The target is a DprA winged helix domain-containing protein from Pseudoalteromonas, and the sequence used here may represent just one domain of it.

Target sequence: MDQSSGKLAHWLAFYMCKGLGIKTLLALSKNHSLESLFGLSHQQLLQLGLSANQATNLLHTNWQQITHYEQLILHNNITVISIFDAAYPEDLKQIASAPLLLFCKGDVSFLTSPQIAIVGSRNATPTGLEIAAEFAYQLTLAGITITSGMARGIDGAAHKGALAGSGKTIAVLGTGVDIYYPKQHKLLTNQVLEQGLLVSEFLPGTAANAHNFPRRNRIISGLSLGVLIVEAEIKSGSLITVRYALEQNKEVFAVPGSIKNPLAQASHFLIKQGAKLVENVSDILDEVSFAYQSGFLTPEQSTQTNKDSQCEVLNSIGFEVTSVDDIVRRAQWPIDKVQARLLDLELDDQIERVLDGYIRVC

The site spans both loops and helices of the target. The loops supply positive charges, including Arg122, Lys183 and Lys235, along with the ring of Tyr181. The helices offer nonpolar side chains such as Phe213, Leu239, Ile240 and Phe269, with Arg216 and Arg243 among them.

The starting design is a 71-residue minibinder with an aspartate-rich tail followed by two helices.

Starting sequence: DDDDDDDDDDDDIEEEFDKMFQKFFEEVIKEFEEEKKNGGSDPDDPTQEEFLELLDEAERKYEEAFEEEDQ

Computed backbone of the complex, before any changes:
Amino acid sequence: MDQSSGKLAHWLAFYMCKGLGIKTLLALSKNHSLESLFGLSHQQLLQLGLSANQATNLLHTNWQQITHYEQLILHNNITVISIFDAAYPEDLKQIASAPLLLFCKGDVSFLTSPQIAIVGSRNATPTGLEIAAEFAYQLTLAGITITSGMARGIDGAAHKGALAGSGKTIAVLGTGVDIYYPKQHKLLTNQVLEQGLLVSEFLPGTAANAHNFPRRNRIISGLSLGVLIVEAEIKSGSLITVRYALEQNKEVFAVPGSIKNPLAQASHFLIKQGAKLVENVSDILDEVSFAYQSGFLTPEQSTQTNKDSQCEVLNSIGFEVTSVDDIVRRAQWPIDKVQARLLDLELDDQIERVLDGYIRVC
Amino acid sequence: DDDDDDDDDDDDIEEEFDKMFQKFFEEVIKEFEEEKKNGGSDPDDPTQEEFLELLDEAERKYEEAFEEEDQ
């Protein structure tokens, strides 16, 4: 018995055990730690509701193989996040067949950030690539993390746009997080690793496999508040991500195109079925704003009483650059109150911050 | 193509999925259109519920075909 195994070893053993999954884990974890299950007899496991095959598979764990994966995880600086860890997003727990483990490289704090998935054709038009990058860029500046699959075409453009913005992006891979795929995205993958997050449900060393790519799409939608389709043919695998999004009760956004463009067909179909036609970032943000706006800092009474034309701070700001010192002097308020009011006015788009102060824009 | 770094091995794997899935989705749509026609109505765009069922069916056909290849 390998007694050097920690919590990770038992998670890997359960993860690799044929016939065990999320439903079994949830049922057993109510009364047992994962570690304790590996100390039970075959009969005790049957009494917990496992089949004879499940119990046999669990007791026949290859602990030498588990140690090998632990070493790969350590060597590659991989963070493993279980479904019970605080870093595991609650919305992801709710999807069908939620992943038991996430293998991560990079900044794992992005997992719980508000996210929009951007997906589409691997053979997108130059215009489609530009649109994906621009939406990604603008969404990151609005505080949204961009989630995609690192594939050619729209996925790659979305990651590049996010990196050009605030760098908030997650790549959900169909390989192990230590495998570059596609090879032409090796540089892009490293750029995402440096500023964002690589995530996979698959063990380190897992090579590209056509079966794994559609399976990974449920995680792309599961992490996200919604999914933006930029360009896809009507019978495209990109629609699998949309199906997961709809099943998971997520928003679906679609960029329109020419009726003569085959890559606009999926978008047009989805719009006819109720997906939101989007022309700009505001069209997305308006639909997800409730989930994004969870932290009010200012009581509404204080902001409402000062929105009208009689605001002394607003009246102290000209249509030329006005310094904060001049605003304080003109309004005759304490500087801390002036600064709080300036923030409110800027958020209401009545003034704009510039290098040497503020300027009134309305 | 001016770029010697075309990654035909990498792209073949995801393109293989797309082609095979598209084939199954075309089959499922054709069956849906035949069923509508035999029911005395014109083929039309599927409802959202019908769309999800068609996609789920196409995914199921893909999984069945892939099962023996990936063992």
């Amino acid at each position: 018995m390998d007694q050097s195994s920690g919590k990770l070893a038992h998670w890997l053993a359960f993860y690799m055990c044929k016939g065990l999954g999320i439903k079994t884990l949830l049922a057993l974890s109510k009364n047992h730690s994962l570690e304790s299950l590996f100390g039970l007899s075959h009969q005790q496991l049957l009494q917990l509701g496992l089949s004879a095959n499940q119990a046999t598979n669990l007791l026949h764990t290859n602990w030498q193989q588990i140690t090998h994966y632990e070493q790969l995880i350590l060597h590659n600086n991989i963070t493993v996040i279980s479904i019970f860890d605080a870093a595991y997003p609650e919305d992801l727990k709710q999807i069908a067949s939620a992943p038991l483990l996430l293998f991560c490289k990079g900044d794992v704090s992005f997992l719980t950030s508000p996210q929009i998935a951007i997906v589409g054709s691997r053979n997108a038009t130059p215009t489609g690539l530009e649109i994906a990058a621009e939406f990604a860029y603008q969404l990151t500046l609005a505080g949204i993390t961009i989630t995609s699959g690192m594939a050619r075409g729209i996925d790659g453009a979305a990651h590049k746009g996010a990196l050009a913005g605030s760098g908030k992006t997650i790549a959900v891979l169909g390989t192990g997080v230590d495998i570059y795929y596609p090879k032409q995205h090796k540089l892009l993958t490293n750029q995402v690793l440096e500023q964002g997050l690589l995530v996979s449900e698959f063990l380190p060393g897992t090579a590209a496999n056509a079966h794994n790519f559609p399976r990974r799409n449920r995680i792309i939608s599961g992490l996200s508040l919604g999914v933006l389709i930029v360009e896809a043919e009507i019978k495209s695998g990109s629609l699998i991500t949309v199906r997961y999004a709809l099943e998971q009760n997520k928003e679906v956004f679609a960029v329109p195109g020419s009726i003569k463009n085959p890559l606009a067909q999926a978008s047009h179909f989805l719009i006819k079925q109720g997906a939101k036609l989007v022309e700009n970032v505001s069209d997305i943000l308006d639909e997800v704003s409730f989930a994004y706006q969870s932290g009010f800092l200012t009581p509404e009474q204080s902001t409402q009483t000062n929105k009208d034309s009689q605001c002394e701070v607003l009246n102290s700001i000209g249509f030329e650059v006005t310094s904060v010192d001049d605003i304080v002097r003109r309004a005759q308020w304490p500087i801390d109150k002036v600064q709080a009011r300036l923030l409110d006015l800027e958020l209401d788009d009545q003034i704009e911050r510039v290098l040497d102060g503020y300027i009134r824009v309305c | 193509d001016d770029d010697d770094d075309d990654d035909d091995d990498d792209d073949d794997i995801e393109e293989e999925f797309d082609k095979m899935f598209q084939k199954f989705f075309e089959e499922v749509i054709k069956e849906f259109e035949e069923e509508k026609k035999n029911g005395g109505s014109d083929p039309d765009d599927p409802t959202q519920e019908e769309f999800l069922e068609l996609l789920d069916e196409a995914e199921r056909k893909y999984e069945e075909a892939f099962e023996e290849e990936d063992q």

All structures and binding outcomes here come from computation, and none from measurement. Each candidate carries one or two script-chosen replacements in the binder and is compared with its parent, the best design up to that point.

The first candidate changes Glu26 to Leu and Glu59 to Ala. In the parent, Glu26 forms a salt bridge with target Lys235, while Glu59 pairs with target Arg243 and rests against Ile240. With the parent as the baseline, the replacements lower predicted affinity. No reliable bound structure emerges, so there are no new contacts to inspect. Removing two acids that face positive charges is a plausible cause, though their effects cannot be separated.

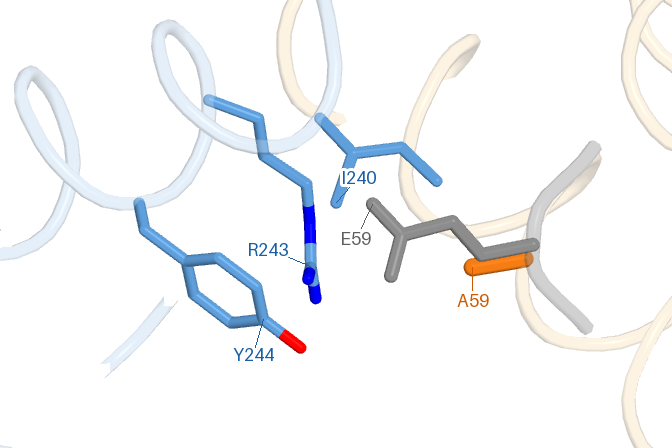
Glu59 to Ala near target Ile240, Arg243 and Tyr244, with the old side chain gray, the new one orange and target residues blue. Dashes in these pictures mark polar contacts in a single prediction; the discussion ignores those that don't recur across predictions.

Next come Pro46 to Leu and Glu63 to Arg. Pro46, in the loop between the helices, lies against target Phe269 and has a backbone hydrogen bond with Gln273. Glu63, in the second helix, hydrogen-bonds to target His211. What this candidate does to predicted binding is essentially nothing. Leu46 only grazes the proline's partners, and Arg63 finds no lasting contact, suggesting that the original interactions contribute little.

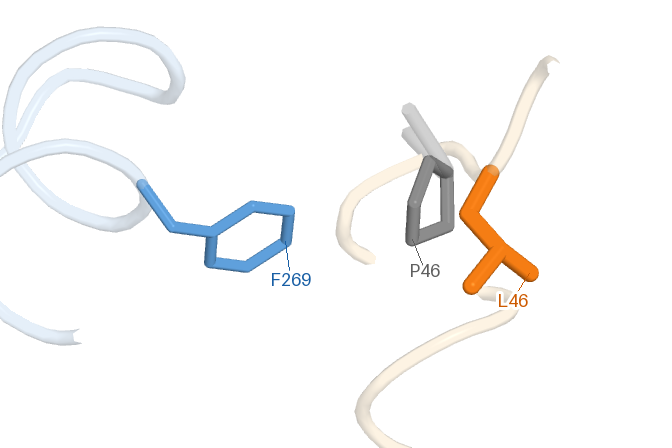
Pro46 to Leu beside target Phe269.

Now consider Ile13 to Phe with Leu52 to Thr. Ile13, early in the first helix, touches target Tyr181, Ala208, Asn209, Ala210 and Phe213. Leu52, in the second, meets target Arg243 and Leu246. Benchmarked against the parent, the candidate ranks about equally for computed binding. Both new residues keep those neighbors, and Phe13 adds a backbone hydrogen bond with target Tyr181. The two positions seem to allow some variation in size.

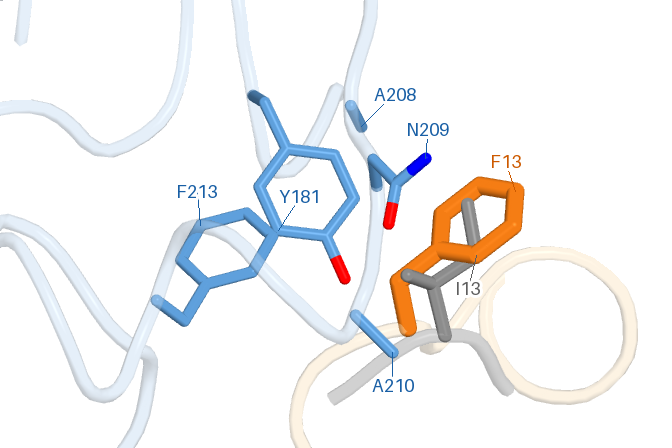
Ile13 to Phe among target Tyr181, Ala208, Asn209, Ala210 and Phe213.

Phe51 to Ala and Leu55 to Thr both alter the second helix. The original residues share target Leu239, with Phe51 also reaching target Phe269 and Leu55 reaching target Arg243. This candidate is predicted to be a far weaker binder than its parent, and it cannot be placed on the target with confidence. Shortening two side chains a helical turn apart probably strips away much of a continuous hydrophobic contact.

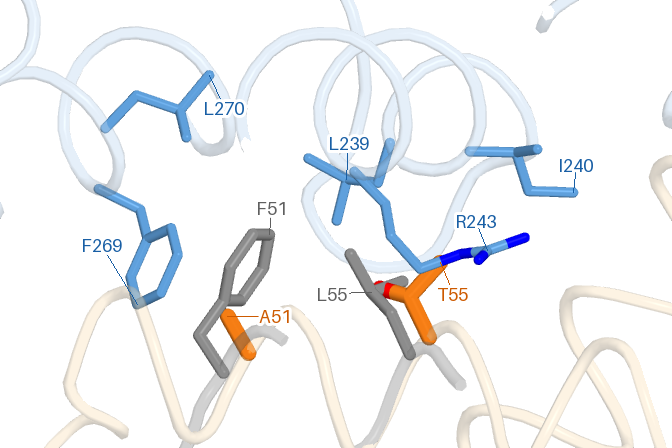
Phe51 to Ala and Leu55 to Thr, facing target Leu239, Ile240, Arg243 and Phe269.

In the tail, Asp7 to Met replaces a residue that lies against target Lys183. For this replacement, predicted binding is steady. Methionine touches the same lysine, so a negative charge appears unnecessary at this position.

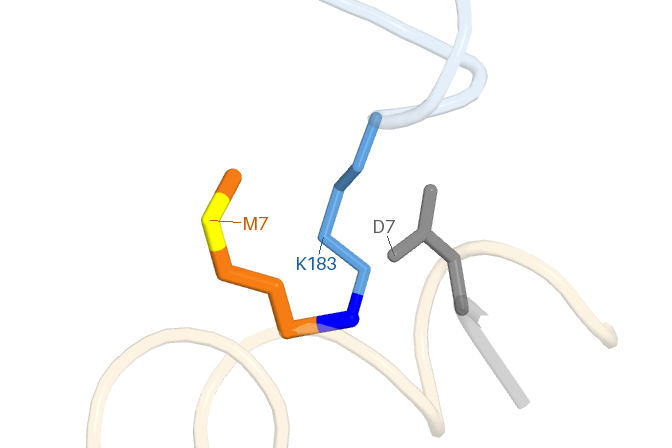
Asp7 to Met near target Lys183, with the old binder superimposed on the new pose.

Gln22 to Glu adds a charge in the first helix, where the glutamine touches target Lys235. Following this replacement, the binder is expected to bind about as strongly as before. Glu22 still meets the lysine but also sits close to target Glu233. Attraction to one neighbor may be offset by repulsion from the other.

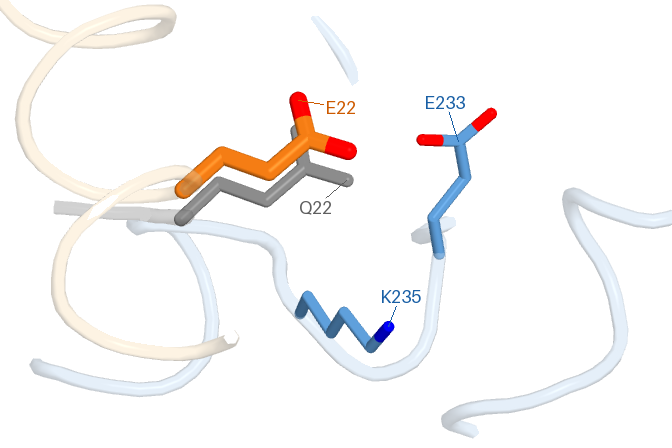
Gln22 to Glu with target Glu233 and Lys235.

Another candidate combines Glu14 to Asn with Phe21 to Tyr. Glu14 nestles against target Arg122, Tyr181 and Phe213, makes backbone hydrogen bonds there, and forms a salt bridge with target Arg216. Phe21 covers target Ser236, Gly237 and Ile240. Relative to the parent, the pair sharply lowers predicted affinity, and no dependable pose is found. Asparagine may be too short to fill its space, or the tyrosine hydroxyl may crowd a close-fitting surface.

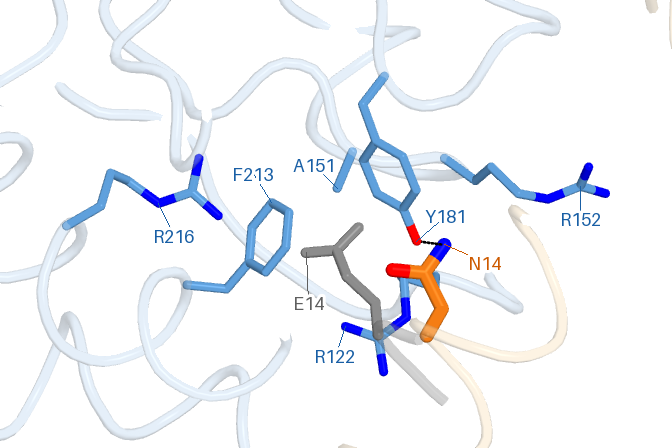
Glu14 to Asn amid target Arg122, Tyr181, Phe213 and Arg216.

Gln48 to Leu acts near the start of the second helix, where the glutamine has a backbone hydrogen bond with target Gln273. Its effect on modelled binding is to improve it. Leu48 preserves that bond and settles against target Leu246 and Gln273, while binder Leu55 gains contact with target Ile240. Added nonpolar packing is the likely reason. This candidate replaces the starting design as the parent.

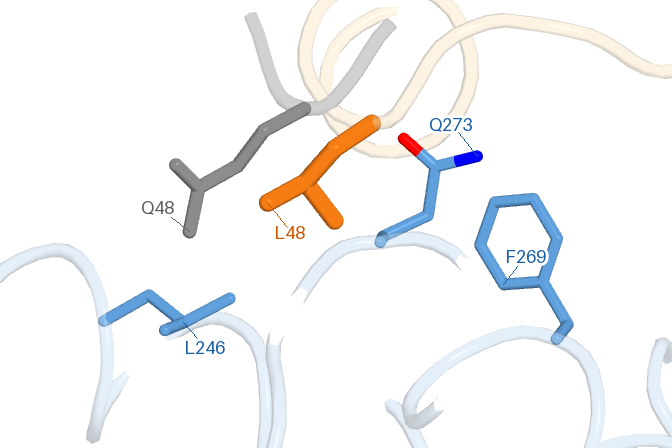
Gln48 to Leu beside target Leu246, Phe269 and Gln273.

Asp7 to Met now appears together with Ile13 to Pro. In this parent, Asp7 only brushes target Lys183, and Ile13 touches target Tyr181, Ala208 and Ala210. Set against the parent, the candidate ranks higher for predicted binding. Met7 has no persistent partner, whereas Pro13 keeps the isoleucine's contacts and adds target Asn209. Binder Asp12 and Glu15 gain salt bridges to target Arg122, and Asp12 takes over from binder Asp10 in hydrogen-bonding to target Tyr181.

Since Met7 alone makes little difference in the starting design, proline is the likelier contributor. Its ring restricts the backbone and often suits the first turn of a helix, where it may help position the neighboring acids. Both replacements are carried forward.

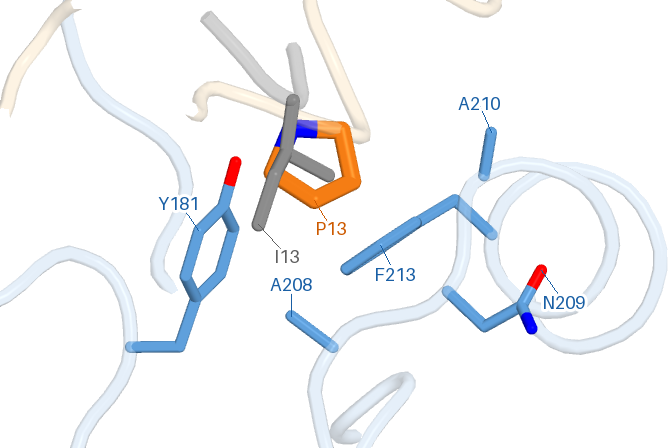
Ile13 to Pro against target Tyr181, Ala208, Asn209, Ala210 and Phe213.

Take next Asp4 to Ala and Leu48 to Lys. Asp4 has no stable contact in this parent, and Leu48 lies against target Leu246 and Gln273. Toward the target, the candidate is computed to be neither stronger nor weaker. Ala4 stays unengaged, and Lys48 reproduces the leucine's contacts, including the backbone hydrogen bond. The hydrocarbon stem of lysine can probably stand in for leucine here. The parent is unchanged.

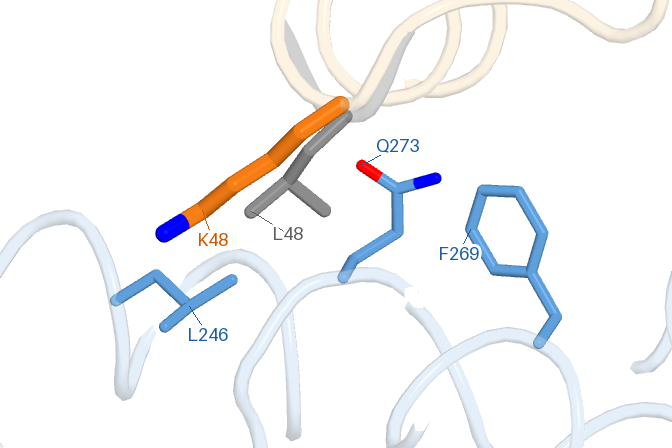
Leu48 to Lys near target Leu246, Phe269 and Gln273.

Asp18 to Glu lengthens an acid in the first helix, while Asp56 to Lys reverses a charge in the second. The aspartates form salt bridges with target Arg122 and Arg243, respectively. For this pair, predicted binding is higher. Glu18 hydrogen-bonds to target Ser236 and the backbone of Gly237. Lys56 lies along target Arg243 and pairs with Glu247, and binder Glu26 regains its salt bridge to target Lys235.

Both longer side chains seem to reach partners that aspartate reaches less readily, though neither can be credited alone. Notice that a position beside an arginine can accept a positive charge when an acid is also within range. This candidate becomes the parent.

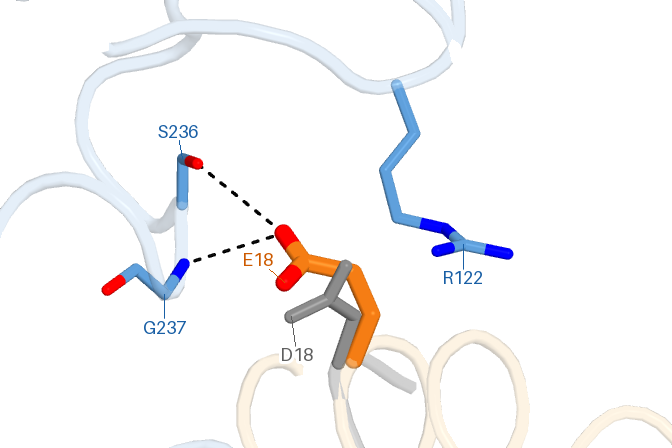
Asp18 to Glu with target Arg122, Ser236 and Gly237.

The following candidate has Glu14 to Met and Glu67 to Asp. Glu14 now pairs with target Arg122 and Arg216 while touching Tyr181 and Phe213. Binder Glu67 has no regular partner. The modelled effect on binding is next to nothing. Met14 gives up the salt bridges but retains the packing and the backbone hydrogen bond with target Tyr181, and it also reaches target Ala151. Asp67 remains free. Filling the space at position 14 may therefore compensate for losing the charge. Neither replacement is kept.

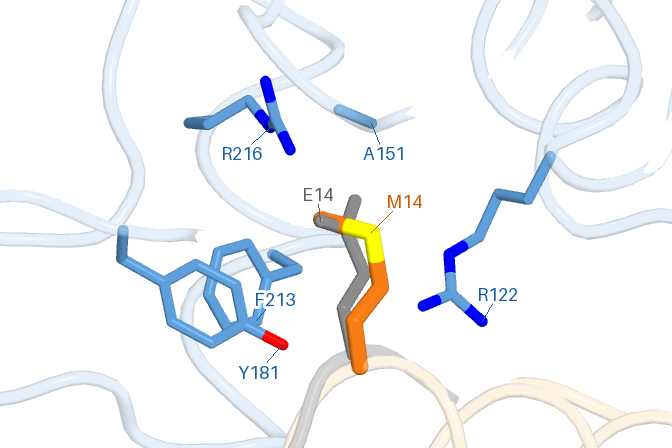
Glu14 to Met among target Arg122, Ala151, Tyr181, Phe213 and Arg216.

Phe51 to Met and Lys56 to Trp return to the second helix. Phe51 contacts target Ile234, Leu239 and Phe269, and Lys56 engages target Arg243 and Glu247. Compared with the parent, the candidate ranks lower for predicted binding. Met51 no longer reaches target Leu239, and Trp56 merely skims target Arg243, with no salt bridge. Either loss could account for the result. A bulkier side chain such as tryptophan does not necessarily make more contact.

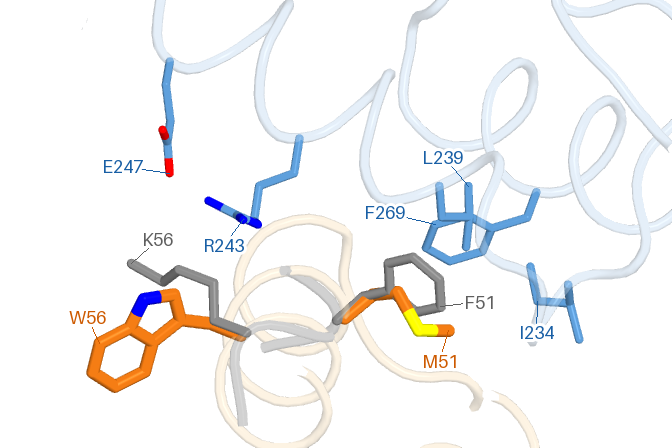
Phe51 to Met and Lys56 to Trp, with target Ile234, Leu239, Arg243, Glu247 and Phe269.

Glu14 to Lys is paired with Phe25 to Ala. Glu14 bridges target Arg122 and Arg216, and the ring of Phe25 rests on target Lys235. Of parent and candidate, the candidate is predicted to be much the weaker binder. Its placement on the target is too uncertain to show contacts. A lysine near two arginines would probably be repelled, but removing the aromatic ring could also be costly.

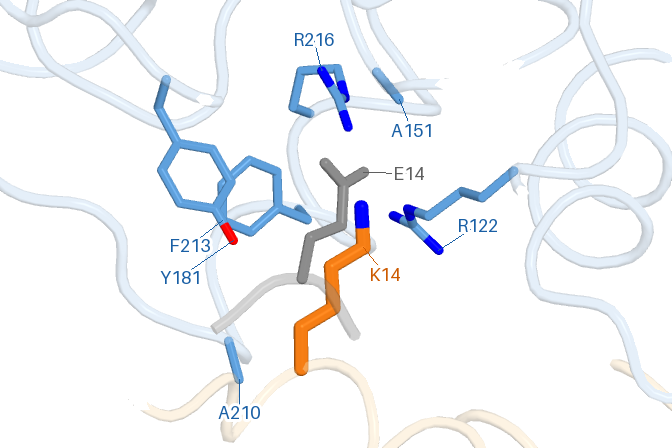
Glu14 to Lys near target Arg122, Tyr181, Phe213 and Arg216.

Asp3 to Gln and Asp4 to Lys make the tail less acidic. Asp3 has no settled contact, while Asp4 in this parent forms a salt bridge with target Lys183. After both replacements, the binder is expected to hold the target about as strongly as before. Gln3 finds no partner, and Lys4 makes a backbone hydrogen bond with target Lys183. The tail may be flexible enough to trade one interaction for another. The parent stays.

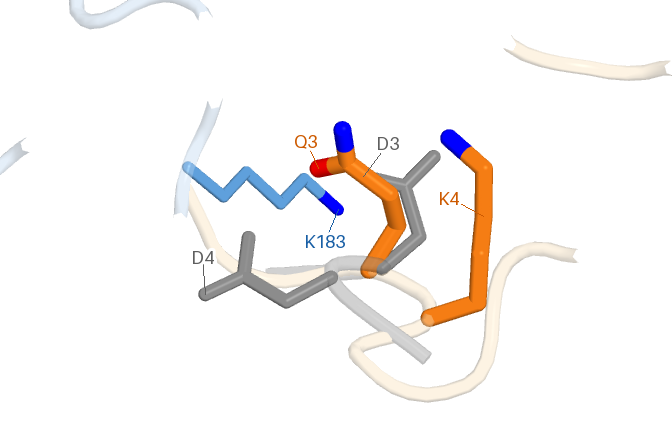
Asp3 to Gln and Asp4 to Lys, shown with target Lys183.

Consider also Glu15 to Gln with Tyr62 to Met. Glu15 forms salt bridges with target Arg122 and Arg152, and Tyr62 leans on target His211. Taking the parent as the baseline, these replacements leave predicted affinity about level. Gln15 hydrogen-bonds to target Arg122, Met62 shifts to target Pro214, and binder Phe66 gains contact with target Ala210. The new interactions may balance those lost, and the parent is retained.

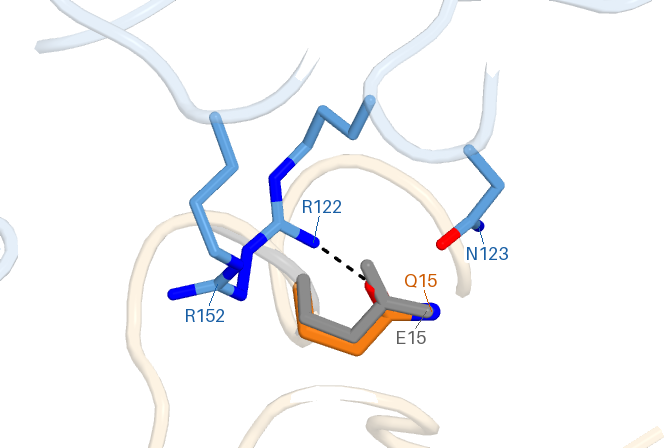
Glu15 to Gln beside target Arg122, Asn123 and Arg152.

The best design overall carries Asp7 to Met, Ile13 to Pro, Asp18 to Glu, Gln48 to Leu and Asp56 to Lys. It is predicted to bind far better than the starting design, and its interface is modelled with confidence.

Final sequence: DDDDDDMDDDDDPEEEFEKMFQKFFEEVIKEFEEEKKNGGSDPDDPTLEEFLELLKEAERKYEEAFEEEDQ

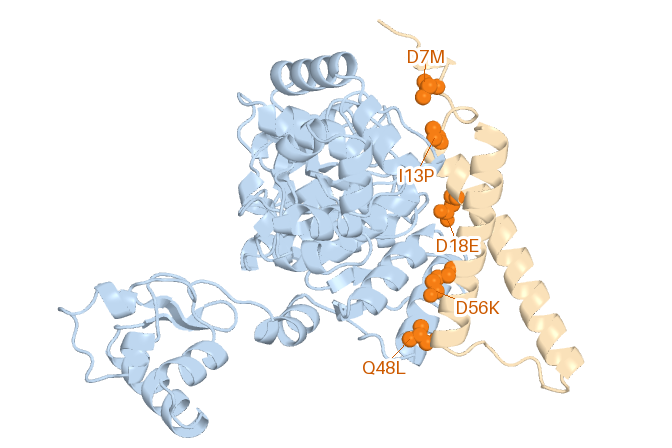
The final complex, with the target pale blue, the binder pale orange and side chains that differ from the start as orange spheres.

The predictions favor a binder with substantial nonpolar side chains at the center of the interface. In its second helix, Phe51 and Leu55 cover the patch around target Leu239, and position 48 suits leucine or lysine lying against target Leu246. In its first helix, Phe17 and Phe21 meet target Ile240, and Phe25 meets target Lys235, although none of these rings is tested alone.

Around that center, the favored design matches local polar partners. Binder Pro13 sits among acids that face target Arg122, and Glu18 reaches target Ser236 and Gly237. Binder Glu26, Lys56 and Glu59 pair with target Lys235, Glu247 and Arg243, respectively. Position 14 accepts a long acidic or neutral side chain, glutamate or methionine, while the tail and binder positions 62, 63 and 67 tolerate the changes tried.

What to avoid is inferred from paired replacements, so individual blame remains uncertain. In the binder, the predictions disfavor shrinking Phe51 and Leu55, removing the acids at 26 and 59 together, and combining Met51 with Trp56. They also weigh heavily against Asn14 with Tyr21, and against Lys14 with Ala25.